# Nanobody mutations at the interface with a DUF3800 domain-containing protein

The target was a bacterial DUF3800 domain-containing protein.

Target sequence: MYLVYCDESGDDGYPYYSSELFVLTSIYMHDLSWKQNYDKMVNFRRKLKRDYGFPIKLEFHTKAFLTDKKPYRQFNWTENEKKQILYDLFNFIASLDIKIINTIINKKKIISPDYRVLETAVTYGTQRIENDLNQYCDKCVYDNICSECNFLIITDEGRIGKMRKVTRKIQKINYIPSKYGNPYHKEVKRIIEDLLPKNSKESYFLQVSDAIAYIVYLHVLINFNKGKLPNRVANKININDIANLLGIIRNRINFKAGPQNEFGLVIYPR

Starting nanobody, numbered sequentially along the chain: QVQLVESGGGLVQAEGSLRLSCLVSGDTDLNHVMGWYRQAPGKQREFVARINGRGITYYADSVRGRFTISKDNSKKTLYLQMGSLQPEDTAVYYCRLTLDEIYWGQGTQVTVSS

The two are predicted to dock like this:
Amino acid sequence: MYLVYCDESGDDGYPYYSSELFVLTSIYMHDLSWKQNYDKMVNFRRKLKRDYGFPIKLEFHTKAFLTDKKPYRQFNWTENEKKQILYDLFNFIASLDIKIINTIINKKKIISPDYRVLETAVTYGTQRIENDLNQYCDKCVYDNICSECNFLIITDEGRIGKMRKVTRKIQKINYIPSKYGNPYHKEVKRIIEDLLPKNSKESYFLQVSDAIAYIVYLHVLINFNKGKLPNRVANKININDIANLLGIIRNRINFKAGPQNEFGLVIYPR
Amino acid sequence: QVQLVESGGGLVQAEGSLRLSCLVSGDTDLNHVMGWYRQAPGKQREFVARINGRGITYYADSVRGRFTISKDNSKKTLYLQMGSLQPEDTAVYYCRLTLDEIYWGQGTQVTVSS
């Protein structure tokens, strides 16, 4: 069975919104890899504490970190130290036994006033995960009971209400009568249980998804929407650093999810 | 339970020297990031110096070459050797230790007279 940790960057509002993009990042791992990945995470956080004084109990919230929000301002890191911490984080992410899918809704390309930003992102993100995991059910030839392609979704508890509403709607579509082989029945059938809430302060893997989501957000903003880095971010990292960071984690990205671009991004609308 | 206790503050004439000490008690060693901060009246607390778990040191520009941070793991004590003191160095000096959380000492007053 797979564990999926998802987090987002940008607001899900449309046609009224504060951000041009909505990014939903999912990292997923086999449950047998969870303990090894967790041990690597603990060791990485100990290294950040030793080298930079980054407290183990302090949530790594990447946008707040890069924009010098509380509580990060109090550590008096140089701009070069903050850049290096971010590189160390992405090198660490690349060491995990995970797969990554990034789903992006580009609100500037939306035509329909009724566009369902959150529902679209969750539907396409979970569909890509299910498509990737279905190959393991096809390999369960000698066992009529196969759980290798099933997955649980874990998300931040601060957004659980909207996320649950959307995922329950997707799951109800899977229960539409099978008499006609409805396409909704085929699209999302491997999600087990309701969306599971977790406090991001207590979940390192949600913090990993948060970090990836923000860097993907910045990448798409610059390269697809002709935007600029926020001033506070630009004094630490540049356009080349963003590409380098995504390049570092490239070996963990599911490129079959988004084969049209360099970093396997799943961008909608088309 | 980790506690930090500063000592060695006091009144000193300009161009004088002081050595601040920070005794660390509780179940920890000193192989972590530790530092000194200071707060003058009416000003925000500012960074002075830090030493990381590998012994690498960092200094604010205003104190570089005048102050030296060091530690003694056997005594569980962080030091700040302050030389060539000026009236603008007058502040309450705080010791800081980063573990799972951030720990601060109570502070020690340093006053530099002209």

All structures and binding outcomes below were computed by a predictive model rather than measured.

## The CDR3 loop

In trial 1, the D100->E variant's predicted affinity stayed about level with that of the parent sequence, the best design so far. Binder D100 had rested against target K57. The longer glutamate formed a salt bridge with target K49, lay along P55, I56 and K57, and hydrogen-bonded to the backbone of the latter two. Binder T98 also gained contact with target F75. These additions brought no clear benefit, and the mutation was not kept.

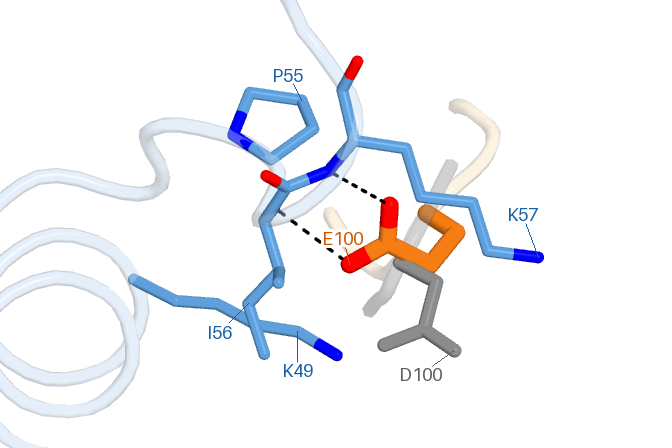
D100->E near target K49, P55, I56 and K57, with the old side chain in gray, the new one in orange and target residues in blue. Each close-up shows one of several predicted models, with close polar atoms joined by dashes; the discussion ignores those that don't recur across predictions.

Once T98->Q was introduced in trial 2, the modelled interaction weakened. Binder T98 had sat against target G53 and P55, whereas the variant could not be placed reliably. Glutamine may have been too long for a site so close to the target backbone.

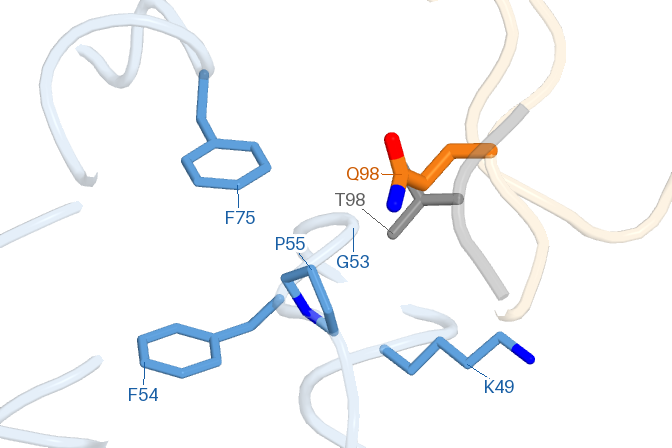
T98->Q near target K49, G53, F54, P55 and F75.

With R96->K in trial 3, the complex was predicted to be less stable. Binder R96 had hydrogen-bonded to the backbone of target Q74, and the variant's position was uncertain. Lysine preserved the charge, so charge alone seemed insufficient at this site.

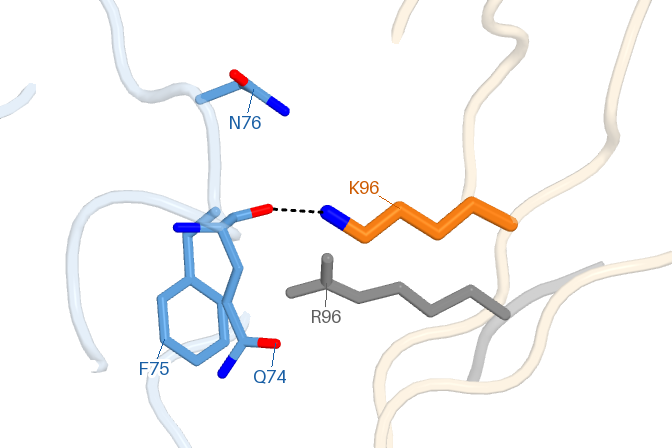
R96->K near target Q74, F75 and N76.

## Side chains of CDR2 and CDR3

In trial 4, R50->K and G53->E together made the binder stick less tightly in the prediction. In CDR2, binder R50 had hydrogen-bonded to the backbone of target N76 and paired with target E81, while binder G53 had shared a backbone hydrogen bond with target R50. No dependable binding mode emerged, and either mutation could have been responsible.

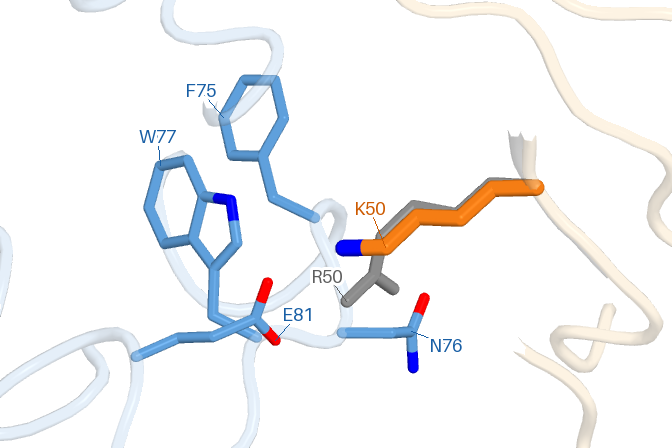
R50->K near target F75, N76, W77 and E81, with the variant superimposed on the earlier design's pose.

The L99->F variant of trial 5 fell below the parent sequence in predicted affinity. Binder L99 had only grazed target K49, P55 and I56, and the variant did not dock convincingly. Such light contacts did not explain the loss.

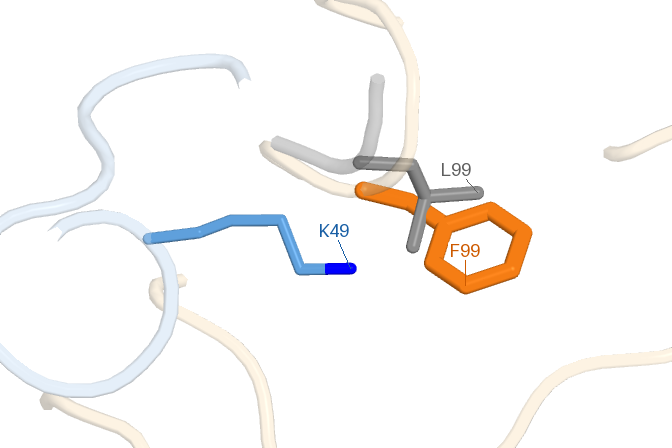
L99->F near target K49.

After T98->Y was introduced in trial 6, the computed interaction weakened. The threonine's fit against target G53 and P55 gave way to an uncertain placement. Both larger replacements had fared worse, suggesting limited room at binder position 98.

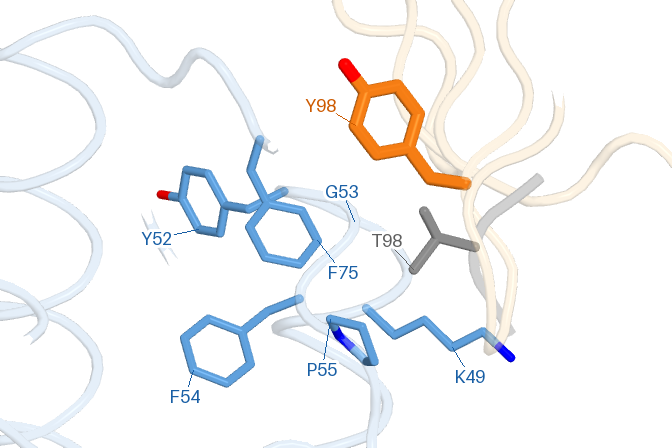
T98->Y near target K49, Y52, G53, F54, P55 and F75.

With Y58->F in trial 7, the modelled complex was less stable. Binder Y58 in CDR2 had lain against target E81, and the variant had no reliable orientation. Only a hydroxyl was removed, so a polar tip may have mattered beside that carboxylate.

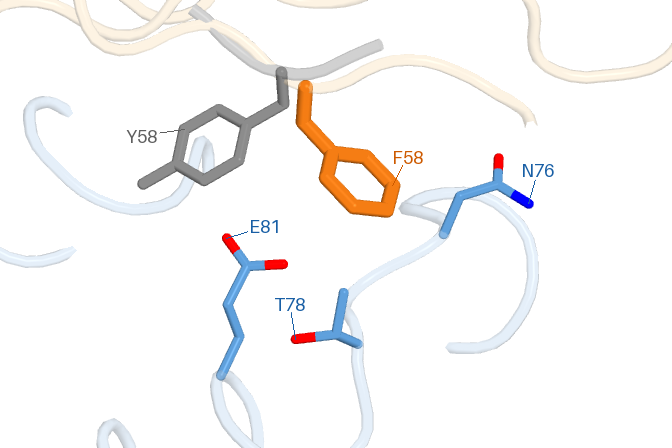
Y58->F near target N76, T78 and E81.

In trial 8, R54->Q was predicted to loosen the binder's hold. Binder R54 in CDR2 had formed a salt bridge with target D51 while lying near the like-charged target R50. The neutral variant could not be positioned with confidence, suggesting that the attraction had outweighed the repulsion.

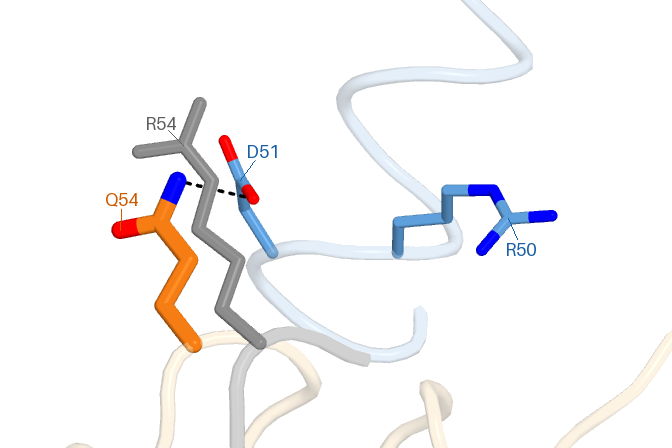
R54->Q near target R50 and D51.

In trial 9, the variant carrying Y58->R and R96->F rose far above the parent sequence in predicted affinity. Where the tyrosine had simply leaned on target E81, binder R58 formed a salt bridge with it, hydrogen-bonded to the backbone of target N76 and touched T78. Binder F96 gave up the bond to target Q74 and made no lasting contact, so that bond was dispensable in this setting. Binder L99 and D100 gained backbone hydrogen bonds with target I56, and D100 a salt bridge with target K57. Arginine plausibly suited the acidic site, but neither mutation was tested alone. Both were carried forward.

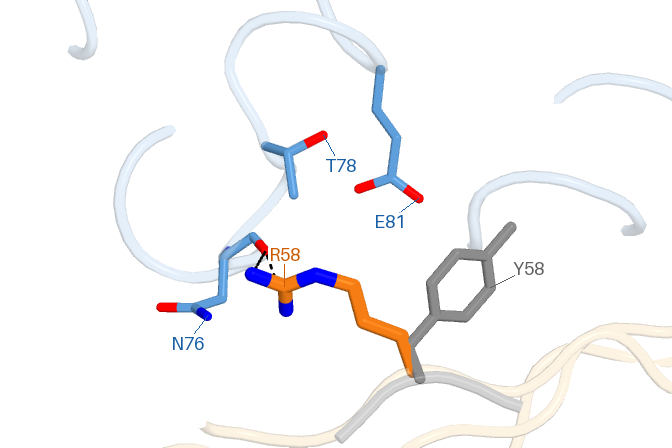
Y58->R near target N76, T78 and E81.

## Contacts across the three loops

When G53->A was introduced in trial 10, the predicted interaction persisted essentially unaltered. Binder A53 retained the backbone hydrogen bond with target R50 and added side-chain contact with it. A methyl group was apparently tolerated without helping, and the glycine was kept.

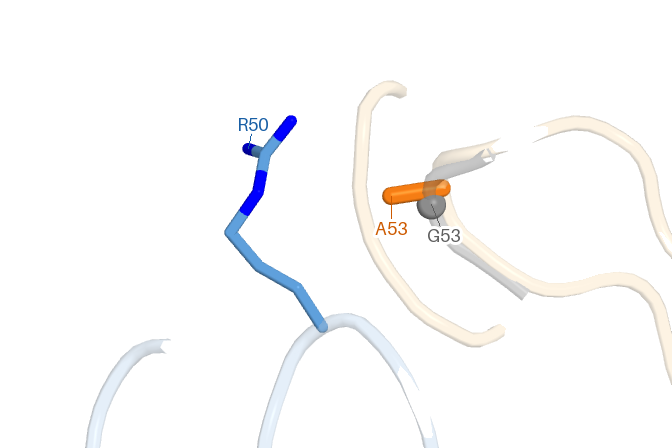
G53->A near target R50.

With V33->L and D100->T in trial 11, the complex was predicted to be far less stable. Binder V33 in CDR1 had nestled against target Y52 and G53. Binder D100 had made backbone hydrogen bonds with target I56 and K57 and a salt bridge with K57. The variant lacked a trustworthy pose, and crowding by leucine could not be separated from loss of the charge.

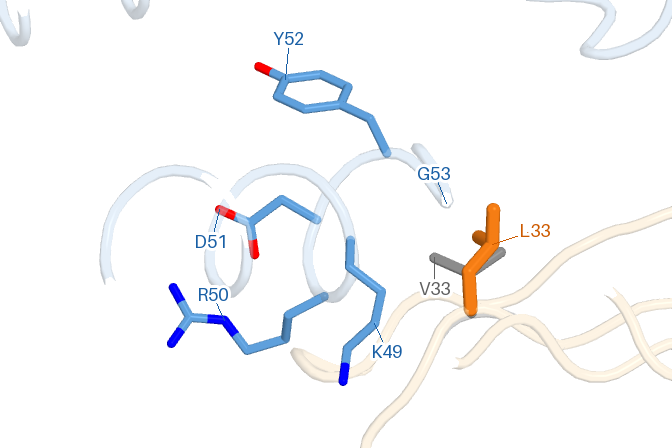
V33->L near target K49, R50, D51, Y52 and G53, with the variant superimposed on the earlier design's pose.

In trial 12, I102->L made the binder stick more tightly in the model. Binder I102 in CDR3 had touched target P55 and F75, whereas leucine contacted only F75. The contacts alone did not explain the gain, although the different branching may have fitted the aromatic ring better. The mutation joined the parent sequence.

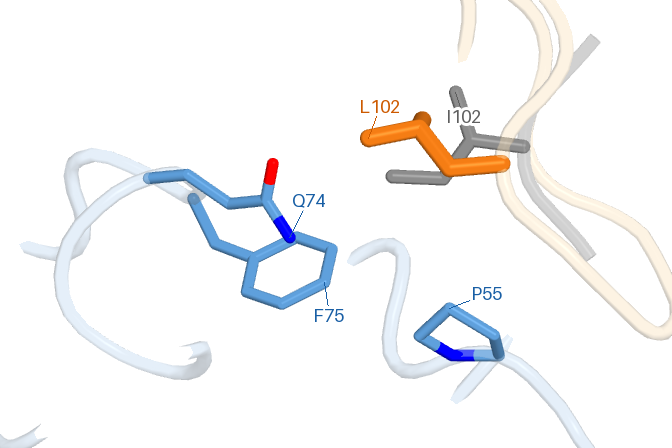
I102->L near target P55, Q74 and F75.

The H32->N variant of trial 13 exceeded the parent sequence in predicted affinity. Binder H32 in CDR1 had only brushed target K49, while asparagine hydrogen-bonded to it. The small amide probably offered a better-placed partner for the lysine, and it was carried forward.

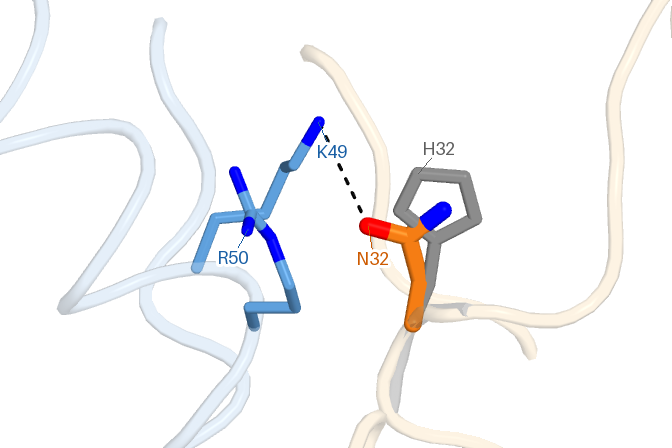
H32->N near target K49 and R50.

## Contacts along target K49 to K57

Once N52->K was introduced in trial 14, the modelled interaction weakened. Binder N52 in CDR2 had rested against target D51 and hydrogen-bonded to its backbone. Lysine kept only the hydrogen bond and formed no salt bridge. Binder G53 lost its bond to target R50, and binder R54 its salt bridge with target D51, suggesting that the long side chain had disturbed the loop.

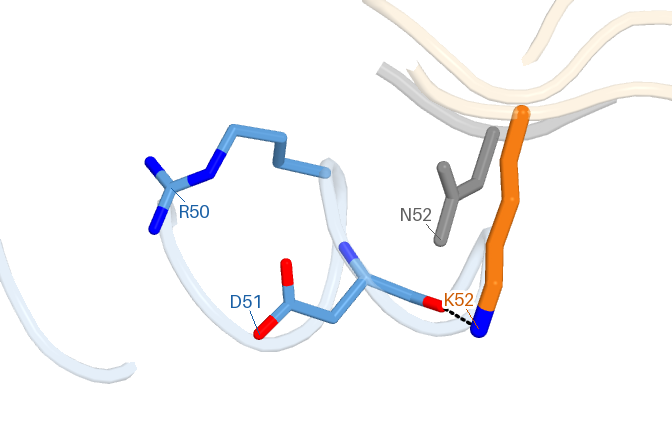
N52->K near target R50 and D51.

With L99->A and E101->G in trial 15, the computed complex was less stable. Binder A99 preserved the backbone bond with target I56. Binder E101 had lain against target K57, but glycine merely skimmed target P55, and binder D100 lost its backbone bond with target I56. A new salt bridge from binder D29 to target K49 and contacts from binder N31 and R54 to target R50 did not compensate. Either truncation may have loosened CDR3.

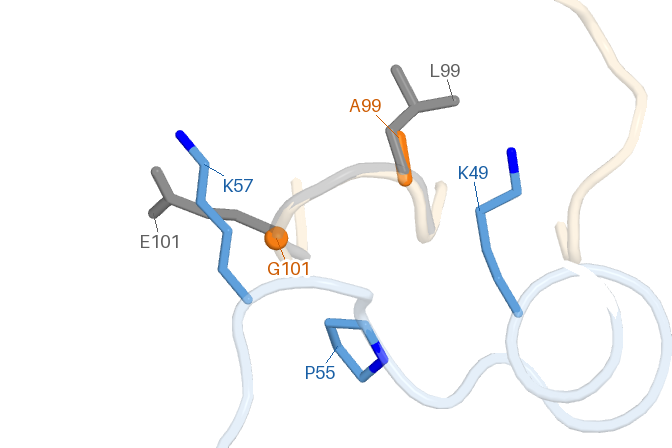
L99->A and E101->G near target K49, P55 and K57.

In trial 16, N32->M was predicted to make the binder stick less tightly. Methionine lost the hydrogen bond to target K49 and made only faint contact with target R50, which binder N31 now also touched. As with histidine, the missing bond probably accounted for the disadvantage.

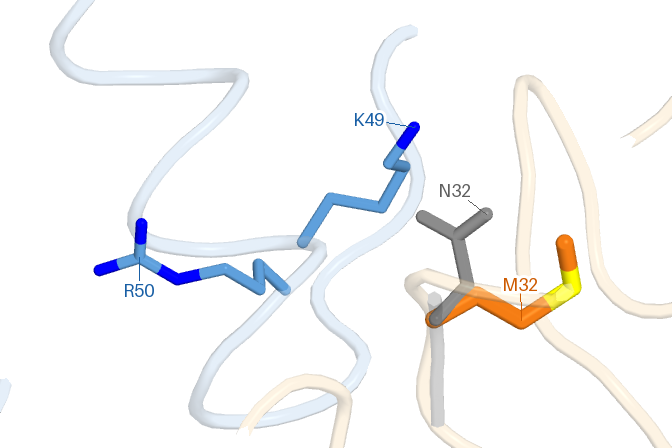
N32->M near target K49 and R50.

In trial 17, the variant carrying G53->I and L102->W sank far below the parent sequence in predicted affinity. Binder I53 pressed against target R50 but lost the backbone hydrogen bond that glycine and alanine had maintained. Binder W102 kept leucine's contact with target F75, reached P55 and hydrogen-bonded to the backbone of target G53. The added bulk may have strained the fit, though neither mutation was isolated.

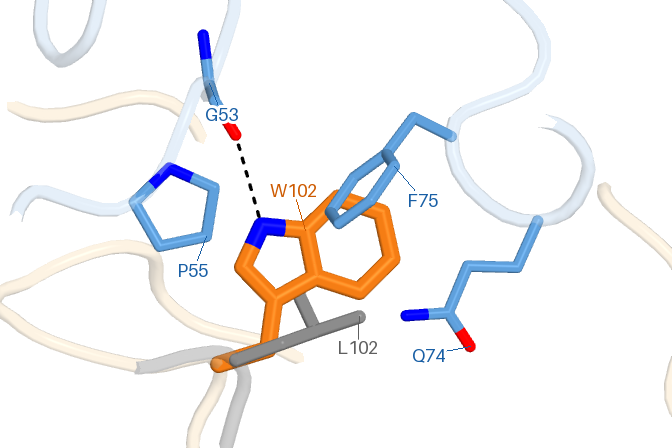
L102->W near target G53, P55, Q74 and F75.

## The whole interface

The best design came from trial 13 and combined H32->N, Y58->R, R96->F and I102->L. Its interface was modelled with confidence, and its predicted binding was far better than that of the starting nanobody.

Final sequence: QVQLVESGGGLVQAEGSLRLSCLVSGDTDLNNVMGWYRQAPGKQREFVARINGRGITRYADSVRGRFTISKDNSKKTLYLQMGSLQPEDTAVYYCFLTLDELYWGQGTQVTVSS

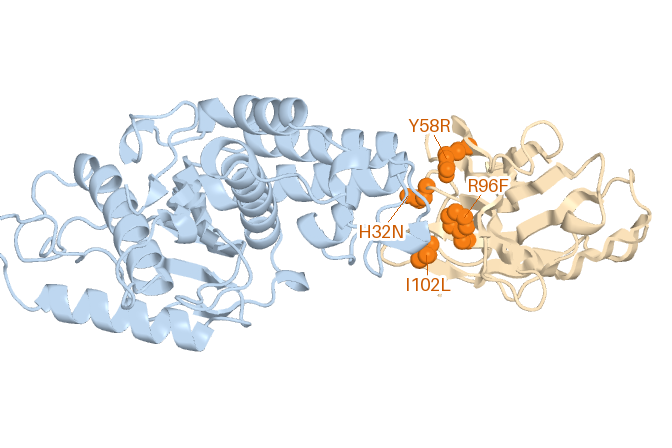
The final complex, with the target in pale blue, the binder in pale orange and side chains that differ from the start as orange spheres.

Around target N76, T78 and E81, the predictions favored arginines at binder positions 50 and 58, the latter introduced alongside F96. Both bonded to the N76 backbone in the final model, where only binder R50 retained a salt bridge with E81. Framework residues Y37 and F47 met target Q74 and N76, respectively.

Along target K49 to G53, the predictions favored a small hydrogen-bonding amide at binder position 32 for K49, and binder N52 and the positively charged R54 for D51. Glycine or alanine at binder position 53 preserved the backbone bond with target R50, and binder V33 covered target Y52 and G53.

In CDR3, they favored a compact threonine at position 98 against target P55, an acidic residue at 100 near target K57, and leucine at 102 against target F75. Binder L99 and D100 held the backbone of target I56, with binder E101 alongside K57.

The predictions disfavored larger residues at binder position 98, phenylalanine at 58 or 99, lysine at 52, methionine at 32 and loss of the charge at 54, as well as the paired mutations that enlarged position 53, trimmed CDR3 side chains or combined L33 with T100. Added contacts alone did not ensure stronger predicted binding.